Shaping a minibinder for a fungal WGR domain-containing protein

The target is a WGR domain-containing protein from Agaricales, an order of mushroom-forming fungi, and the sequence used here may be just one domain of it. The site is mostly helical, with aromatic side chains among many charged ones.

Target sequence: MSSTKRSTKSGPKSRYQIIKDGWGSRTNFQYSYGLKMTPEDIEEGNRILEAFEEQEKLEWEEANKNK

Starting design, an 82-residue minibinder: SLEEIRRLAERAEAVAREVGRMPPSSEELRQFLRMVLQRAKGAKALLRAARTGRLSQRSARRAAEAGLENARILRDRIRASQ

This is the structural model for those sequences.
Amino acid sequence: MSSTKRSTKSGPKSRYQIIKDGWGSRTNFQYSYGLKMTPEDIEEGNRILEAFEEQEKLEWEEANKNK
Amino acid sequence: SLEEIRRLAERAEAVAREVGRMPPSSEELRQFLRMVLQRAKGAKALLRAARTGRLSQRSARRAAEAGLENARILRDRIRASQ
């Protein structure tokens, strides 16, 4: 599933696309926030990503409300 | 504190506005702009997560500080490539 602009069934950006767009890789994402690739820091990164996913969902919903 | 996180989010939005005024002249620059915009958007998400208790305020503040610094570094690279 590409994150290119699709007007039909596209949902909010996936976690994979968020990471890719902002950081390129999960490793880069982790290091940019001072996190290592340990299980504990991956869990912390997941919590941050959940917040980013919620933001994407809200923005997608807002964009689709007017279309 | 939530006020500190809010100020960090405002600063990240300022970075995004500055980058949005920079017309991309190459695919590499377009990619950097996309990265800055995505990272700046993250600061707002961290504020919301802190308000709702999904992240502790300490964790959200640390992540927002790192995110703002990272966005500034990328913006400065875009400036240097202009």

All structures and changes in binding here are predicted by a computer model, and none is measured.

The binder's second helix runs past target G22, W23 and F52 toward Q55, E56 and E59, while its third helix lies against target Y33. Each round makes substitutions in the template, meaning the best design so far, and is ranked against it. Substituted residues always belong to the binder.

Round 1 tries G42S in the second helix, where the glycine only grazes target F52. The design ranks worse. Serine packs against F52, but binder Q38 loses its hydrogen bond to target E56, and binder A45 leaves target A51. Even a small side chain here probably disturbs the seating of the helix.

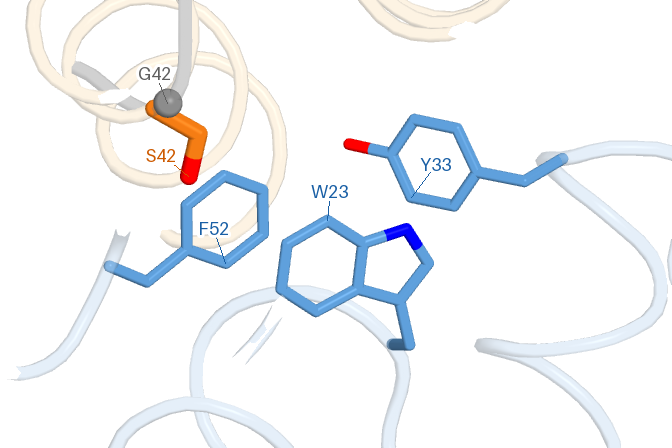
G42S near target W23, Y33 and F52, with the old side chain gray, the new one orange and target residues blue. The close-ups each come from a single predicted structure, whose polar contacts are dashed; some don't hold up in repeat predictions, and the text doesn't count them.

Round 2 is M35R/R39A. M35 rests on target G22, while R39 hydrogen-bonds to the G22 backbone and lies against G22 and W23. This pair ranks worse. R35 reaches target W23 as well as G22, but A39 merely brushes target Y33. Losing the backbone bond is a plausible cost, though the two effects can't be separated.

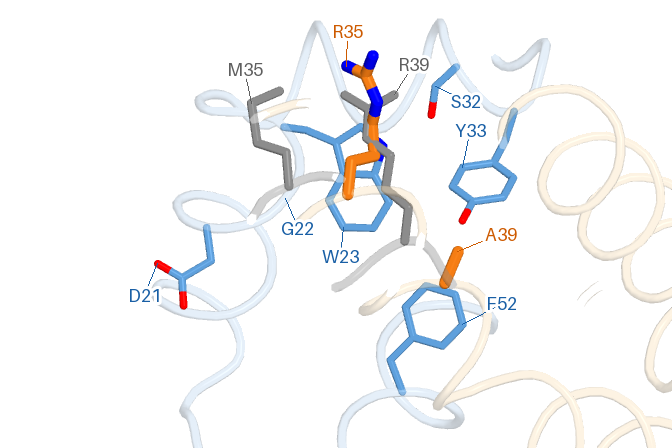
M35R/R39A with target G22, W23 and Y33.

Round 3 combines Q38R/K41R. Q38 hydrogen-bonds to target K13 and E56 and nestles against I18, D21, G22 and W23. K41 forms salt bridges with target E56 and E59, close to the like-charged K13. The result ranks worse. R38 pairs with E56 but brings another positive charge near K13 and packs only on G22, while R41 bridges only to E59. Repulsion and competition for E56 may both contribute.

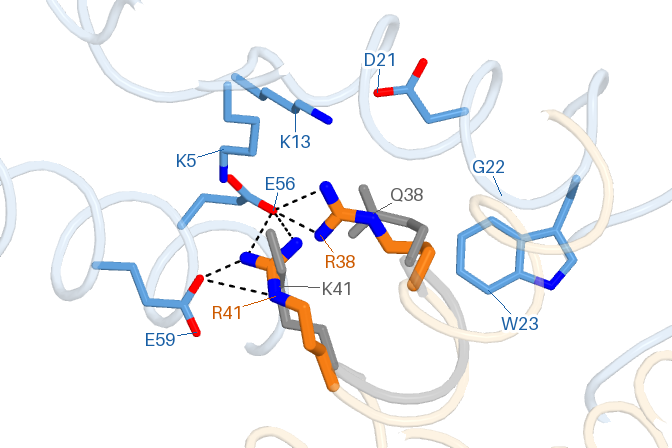
Q38R/K41R with target K13, G22, E56 and E59.

Round 4 changes that same glutamine alone, with Q38F, and ranks worse. Phenylalanine still covers target I18, D21, G22 and W23, but it cannot make the hydrogen bonds to K13 and E56. Packing alone appears not to be enough here.

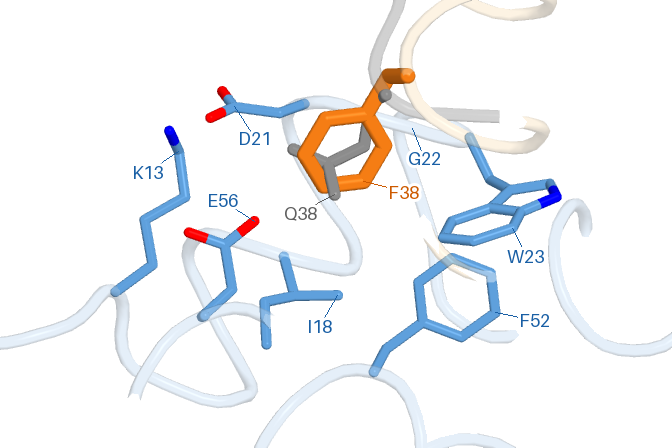
Q38F among target K13, I18, D21, G22, W23 and E56.

In round 5, Q38S/L46E replaces the glutamine along with a leucine that sits against target F52. It ranks far worse. The model cannot place the binder with confidence, so there are no new contacts to read. Serine may be too short to reach the glutamine's partners, and glutamate may resist burial against an aromatic ring, but neither is tested alone.

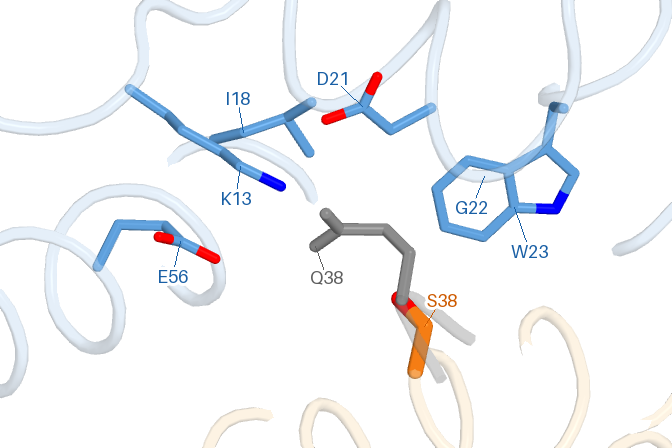
Q38S with target K13, G22, W23 and E56.

Round 6 tests R39W, at the arginine that holds the target G22 backbone. The variant ranks worse. Tryptophan settles on target Y33 instead, leaving G22 and W23. As with alanine, the backbone hydrogen bond disappears, and new contacts elsewhere apparently don't make up for it.

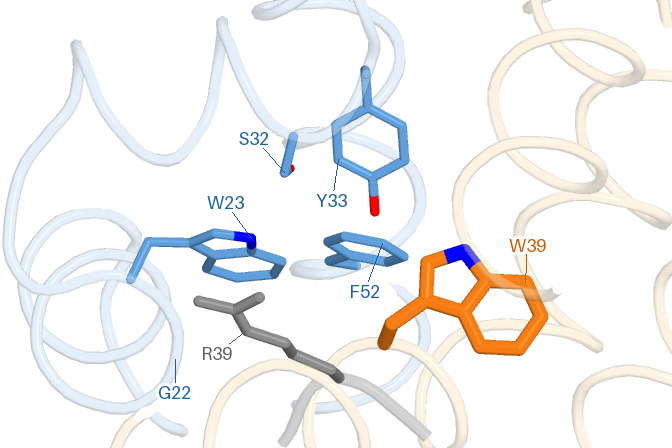
R39W with target G22, W23 and Y33.

Round 7 puts Q38M at the glutamine linking target K13 and E56. Against the template, it ranks worse. Methionine is similarly sized and touches K13 and G22, but makes no hydrogen bonds. Together with the phenylalanine result, this suggests that the amide is what matters.

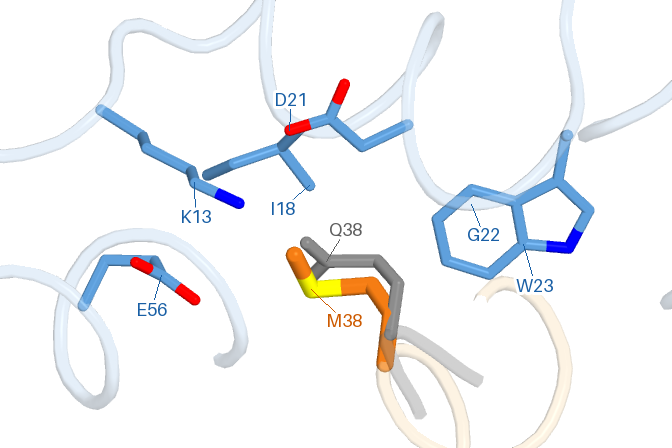
Q38M with target K13, G22 and E56.

Round 8 is A45L, enlarging an alanine that lies against target A51, F52 and Q55. This ranks worse. Leucine keeps those neighbors, but binder Q38 loses its bond to target E56 and binder L46 comes off target F52. The extra bulk probably props the helix away from its partners.

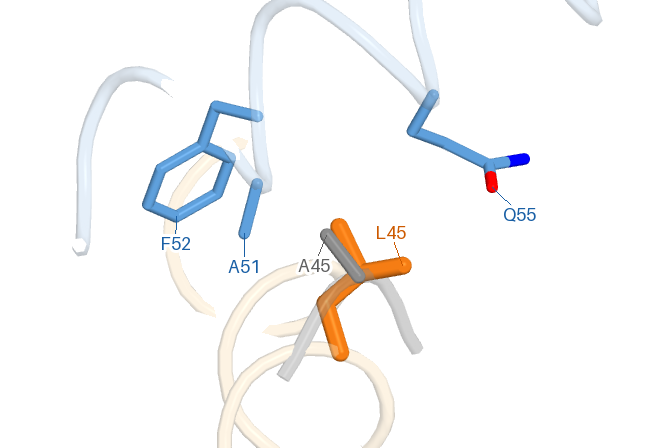
A45L against target A51, F52 and Q55.

Round 9 makes M35Q, at the methionine resting on target G22. It ranks better and becomes the template. Glutamine also rests on G22, and binder Q38 actually loses contact with target W23, so the contacts don't explain the gain.

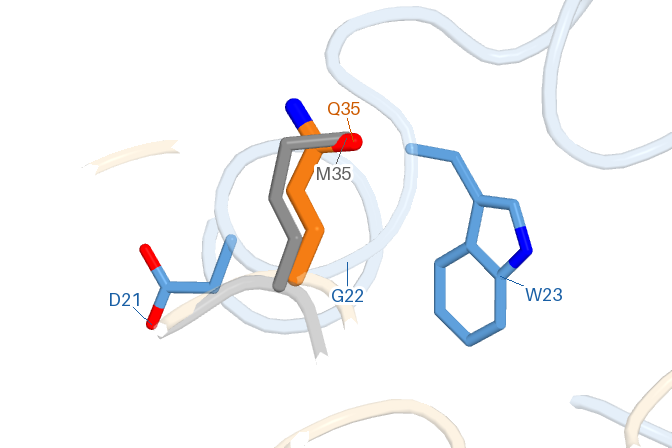
M35Q near target D21, G22 and W23.

Round 10 moves to the third helix with G67D, where the glycine hardly reaches target Y33. The design ranks better, and D67 joins Q35 in the template. Aspartate packs against Y33 and hydrogen-bonds to it, as a carboxylate readily does with a tyrosine hydroxyl. Binder R62 also gains a bond to the Y33 backbone, and binder R48 a salt bridge to target E54. These polar links likely outweigh some packing lost along the second helix.

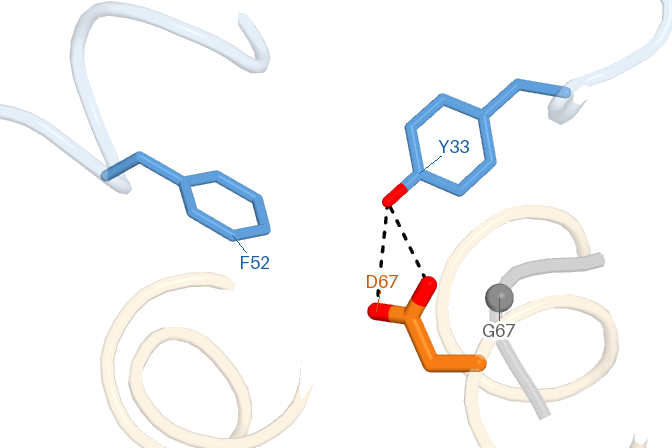
G67D with target Y33 and F52.

Round 11 tries R62Y, replacing the arginine now bonded to the target Y33 backbone. It ranks about the same, so R62 stays. The tyrosine makes only glancing contact with Y33, which suggests that the lost bond contributes little.

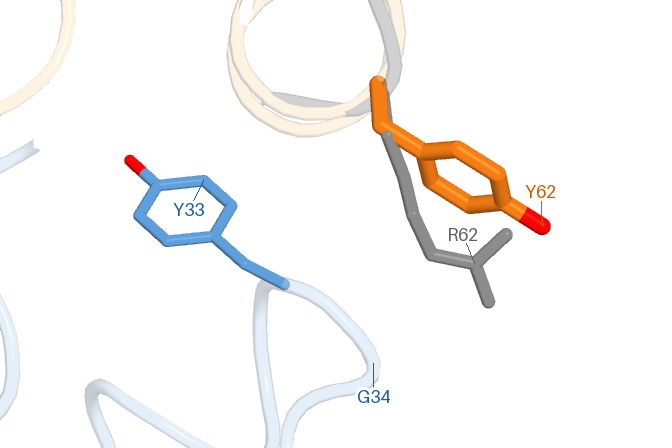
R62Y beside target Y33 and G34.

Round 12 is S59A, at a serine that touches and hydrogen-bonds to target E44. The ranking is essentially unchanged, and the template keeps serine. Alanine retains the packing without the bond, so the hydroxyl seems dispensable.

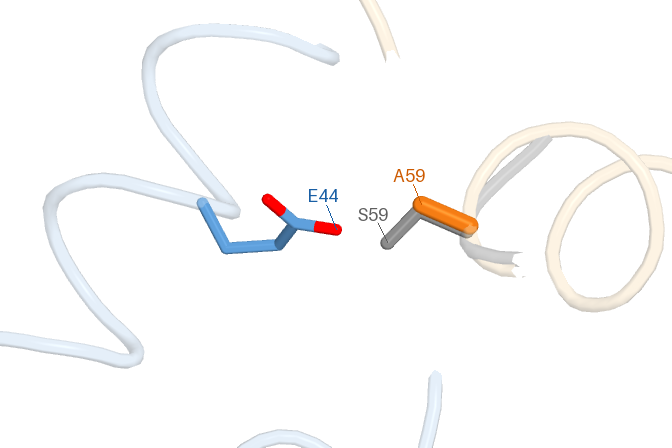
S59A beside target E44.

Round 13 makes R54L in a binder loop, where the arginine forms a salt bridge with target E54. That ranks worse. Leucine leans on target R47 instead, binder L55 loses its own contact with R47, and binder R48 no longer bridges to E54. Positive charge probably helps hold this region against the target's acidic side chains.

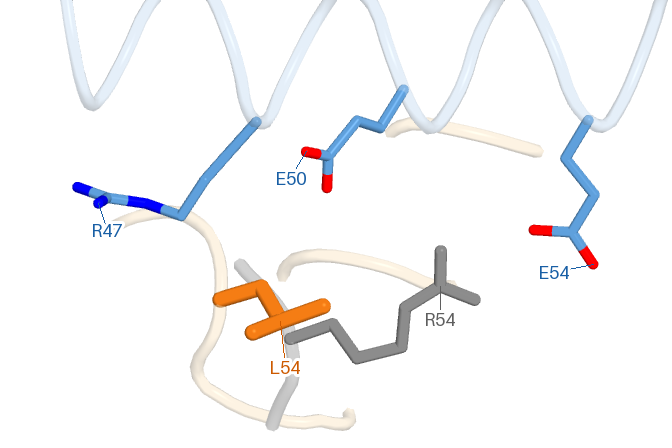
R54L with target R47, E50 and E54.

Round 14 pairs A45P/D67F. In this template A45 touches target A51, and D67 is bonded to target Y33. The combination ranks far worse. Proline still touches A51, but F67 finds no stable contact with the target, and binder R48 loses its bond to target Q55. Proline tends to distort a helix and phenylalanine cannot replace the aspartate's bond, so either or both could be responsible.

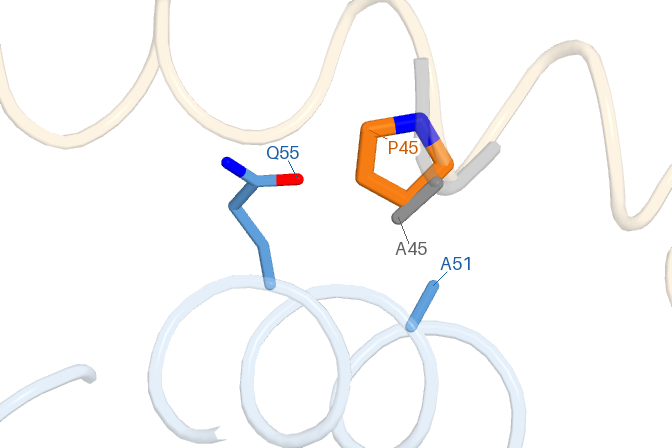
A45P with target A51 and Q55.

Round 15 is K41A/R48K. K41 bridges to target E56 and E59, while R48 bridges to target E54 and hydrogen-bonds to Q55. The design ranks worse. A41 only skims Q55 and E59, and K48 keeps the E54 bridge without the Q55 bond. The lost polar contacts are the likely cause, though each substitution's share is unknown.

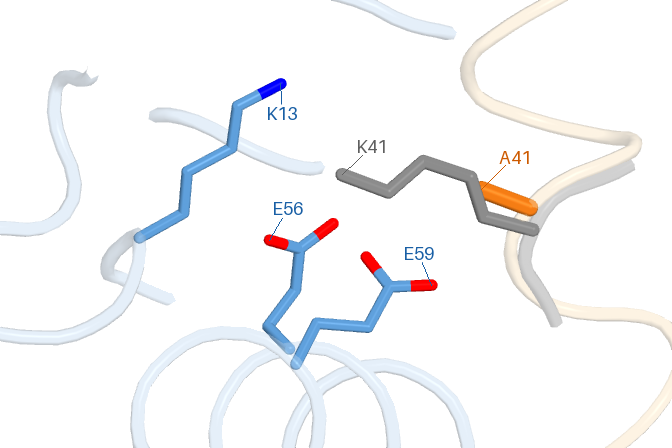
K41A with target K13, E56 and E59.

Round 16 tries K41R/A45G, changing the lysine paired with target E56 and E59 and the alanine on target A51. It ranks better, and both substitutions enter the template. R41 keeps the bridges to E56 and E59, unlike in round 3, where binder R38 was beside it. G45 only lightly touches target A51 and Q55. Removing bulk may let the helix settle, which would fit the leucine result, but neither substitution can be credited alone.

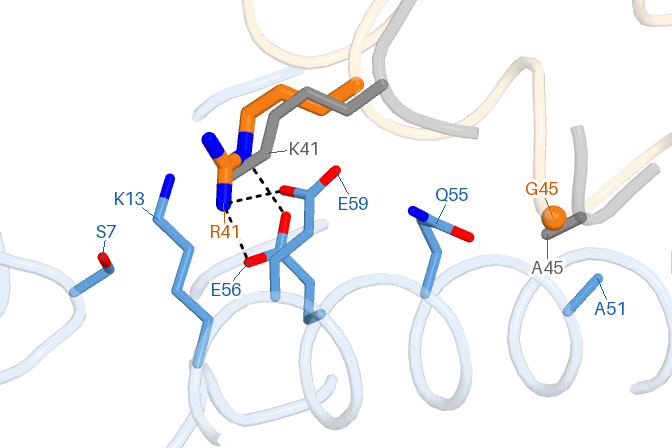
K41R/A45G with target K13, A51, Q55, E56 and E59.

The best design overall carries M35Q/K41R/A45G/G67D. It ranks far better than the start, and its predicted interface is confident.

Final sequence: SLEEIRRLAERAEAVAREVGRMPPSSEELRQFLRQVLQRARGAKGLLRAARTGRLSQRSARRAAEADLENARILRDRIRASQ

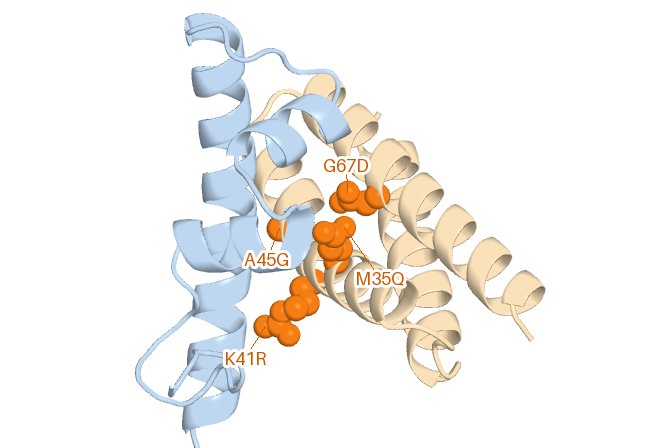
The final complex, with the target pale blue, the binder pale orange and side chains that differ from the start as orange spheres.

For this target, the predictions favor polar anchors on a closely seated second helix. On the binder, that means glutamine at 38 to link target K13 and E56, arginine at 39 for the target G22 backbone, and aspartate at 67 for target Y33. They also favor positive side chains at binder 41, facing target E56 and E59, and at 48 and 54, facing target E54, although only 54 is tested alone. Glutamine is preferred to methionine at binder 35, and the leucine at 46 remains against target F52. Binder positions 59 and 62 tolerate the replacements tried.

The predictions favor keeping binder 42 as glycine and 45 small. Avoid adding bulk there or trading the polar anchors for hydrophobic side chains, and be wary of proline or buried charge in the second helix, each of which appears only in a pair that ranks far worse.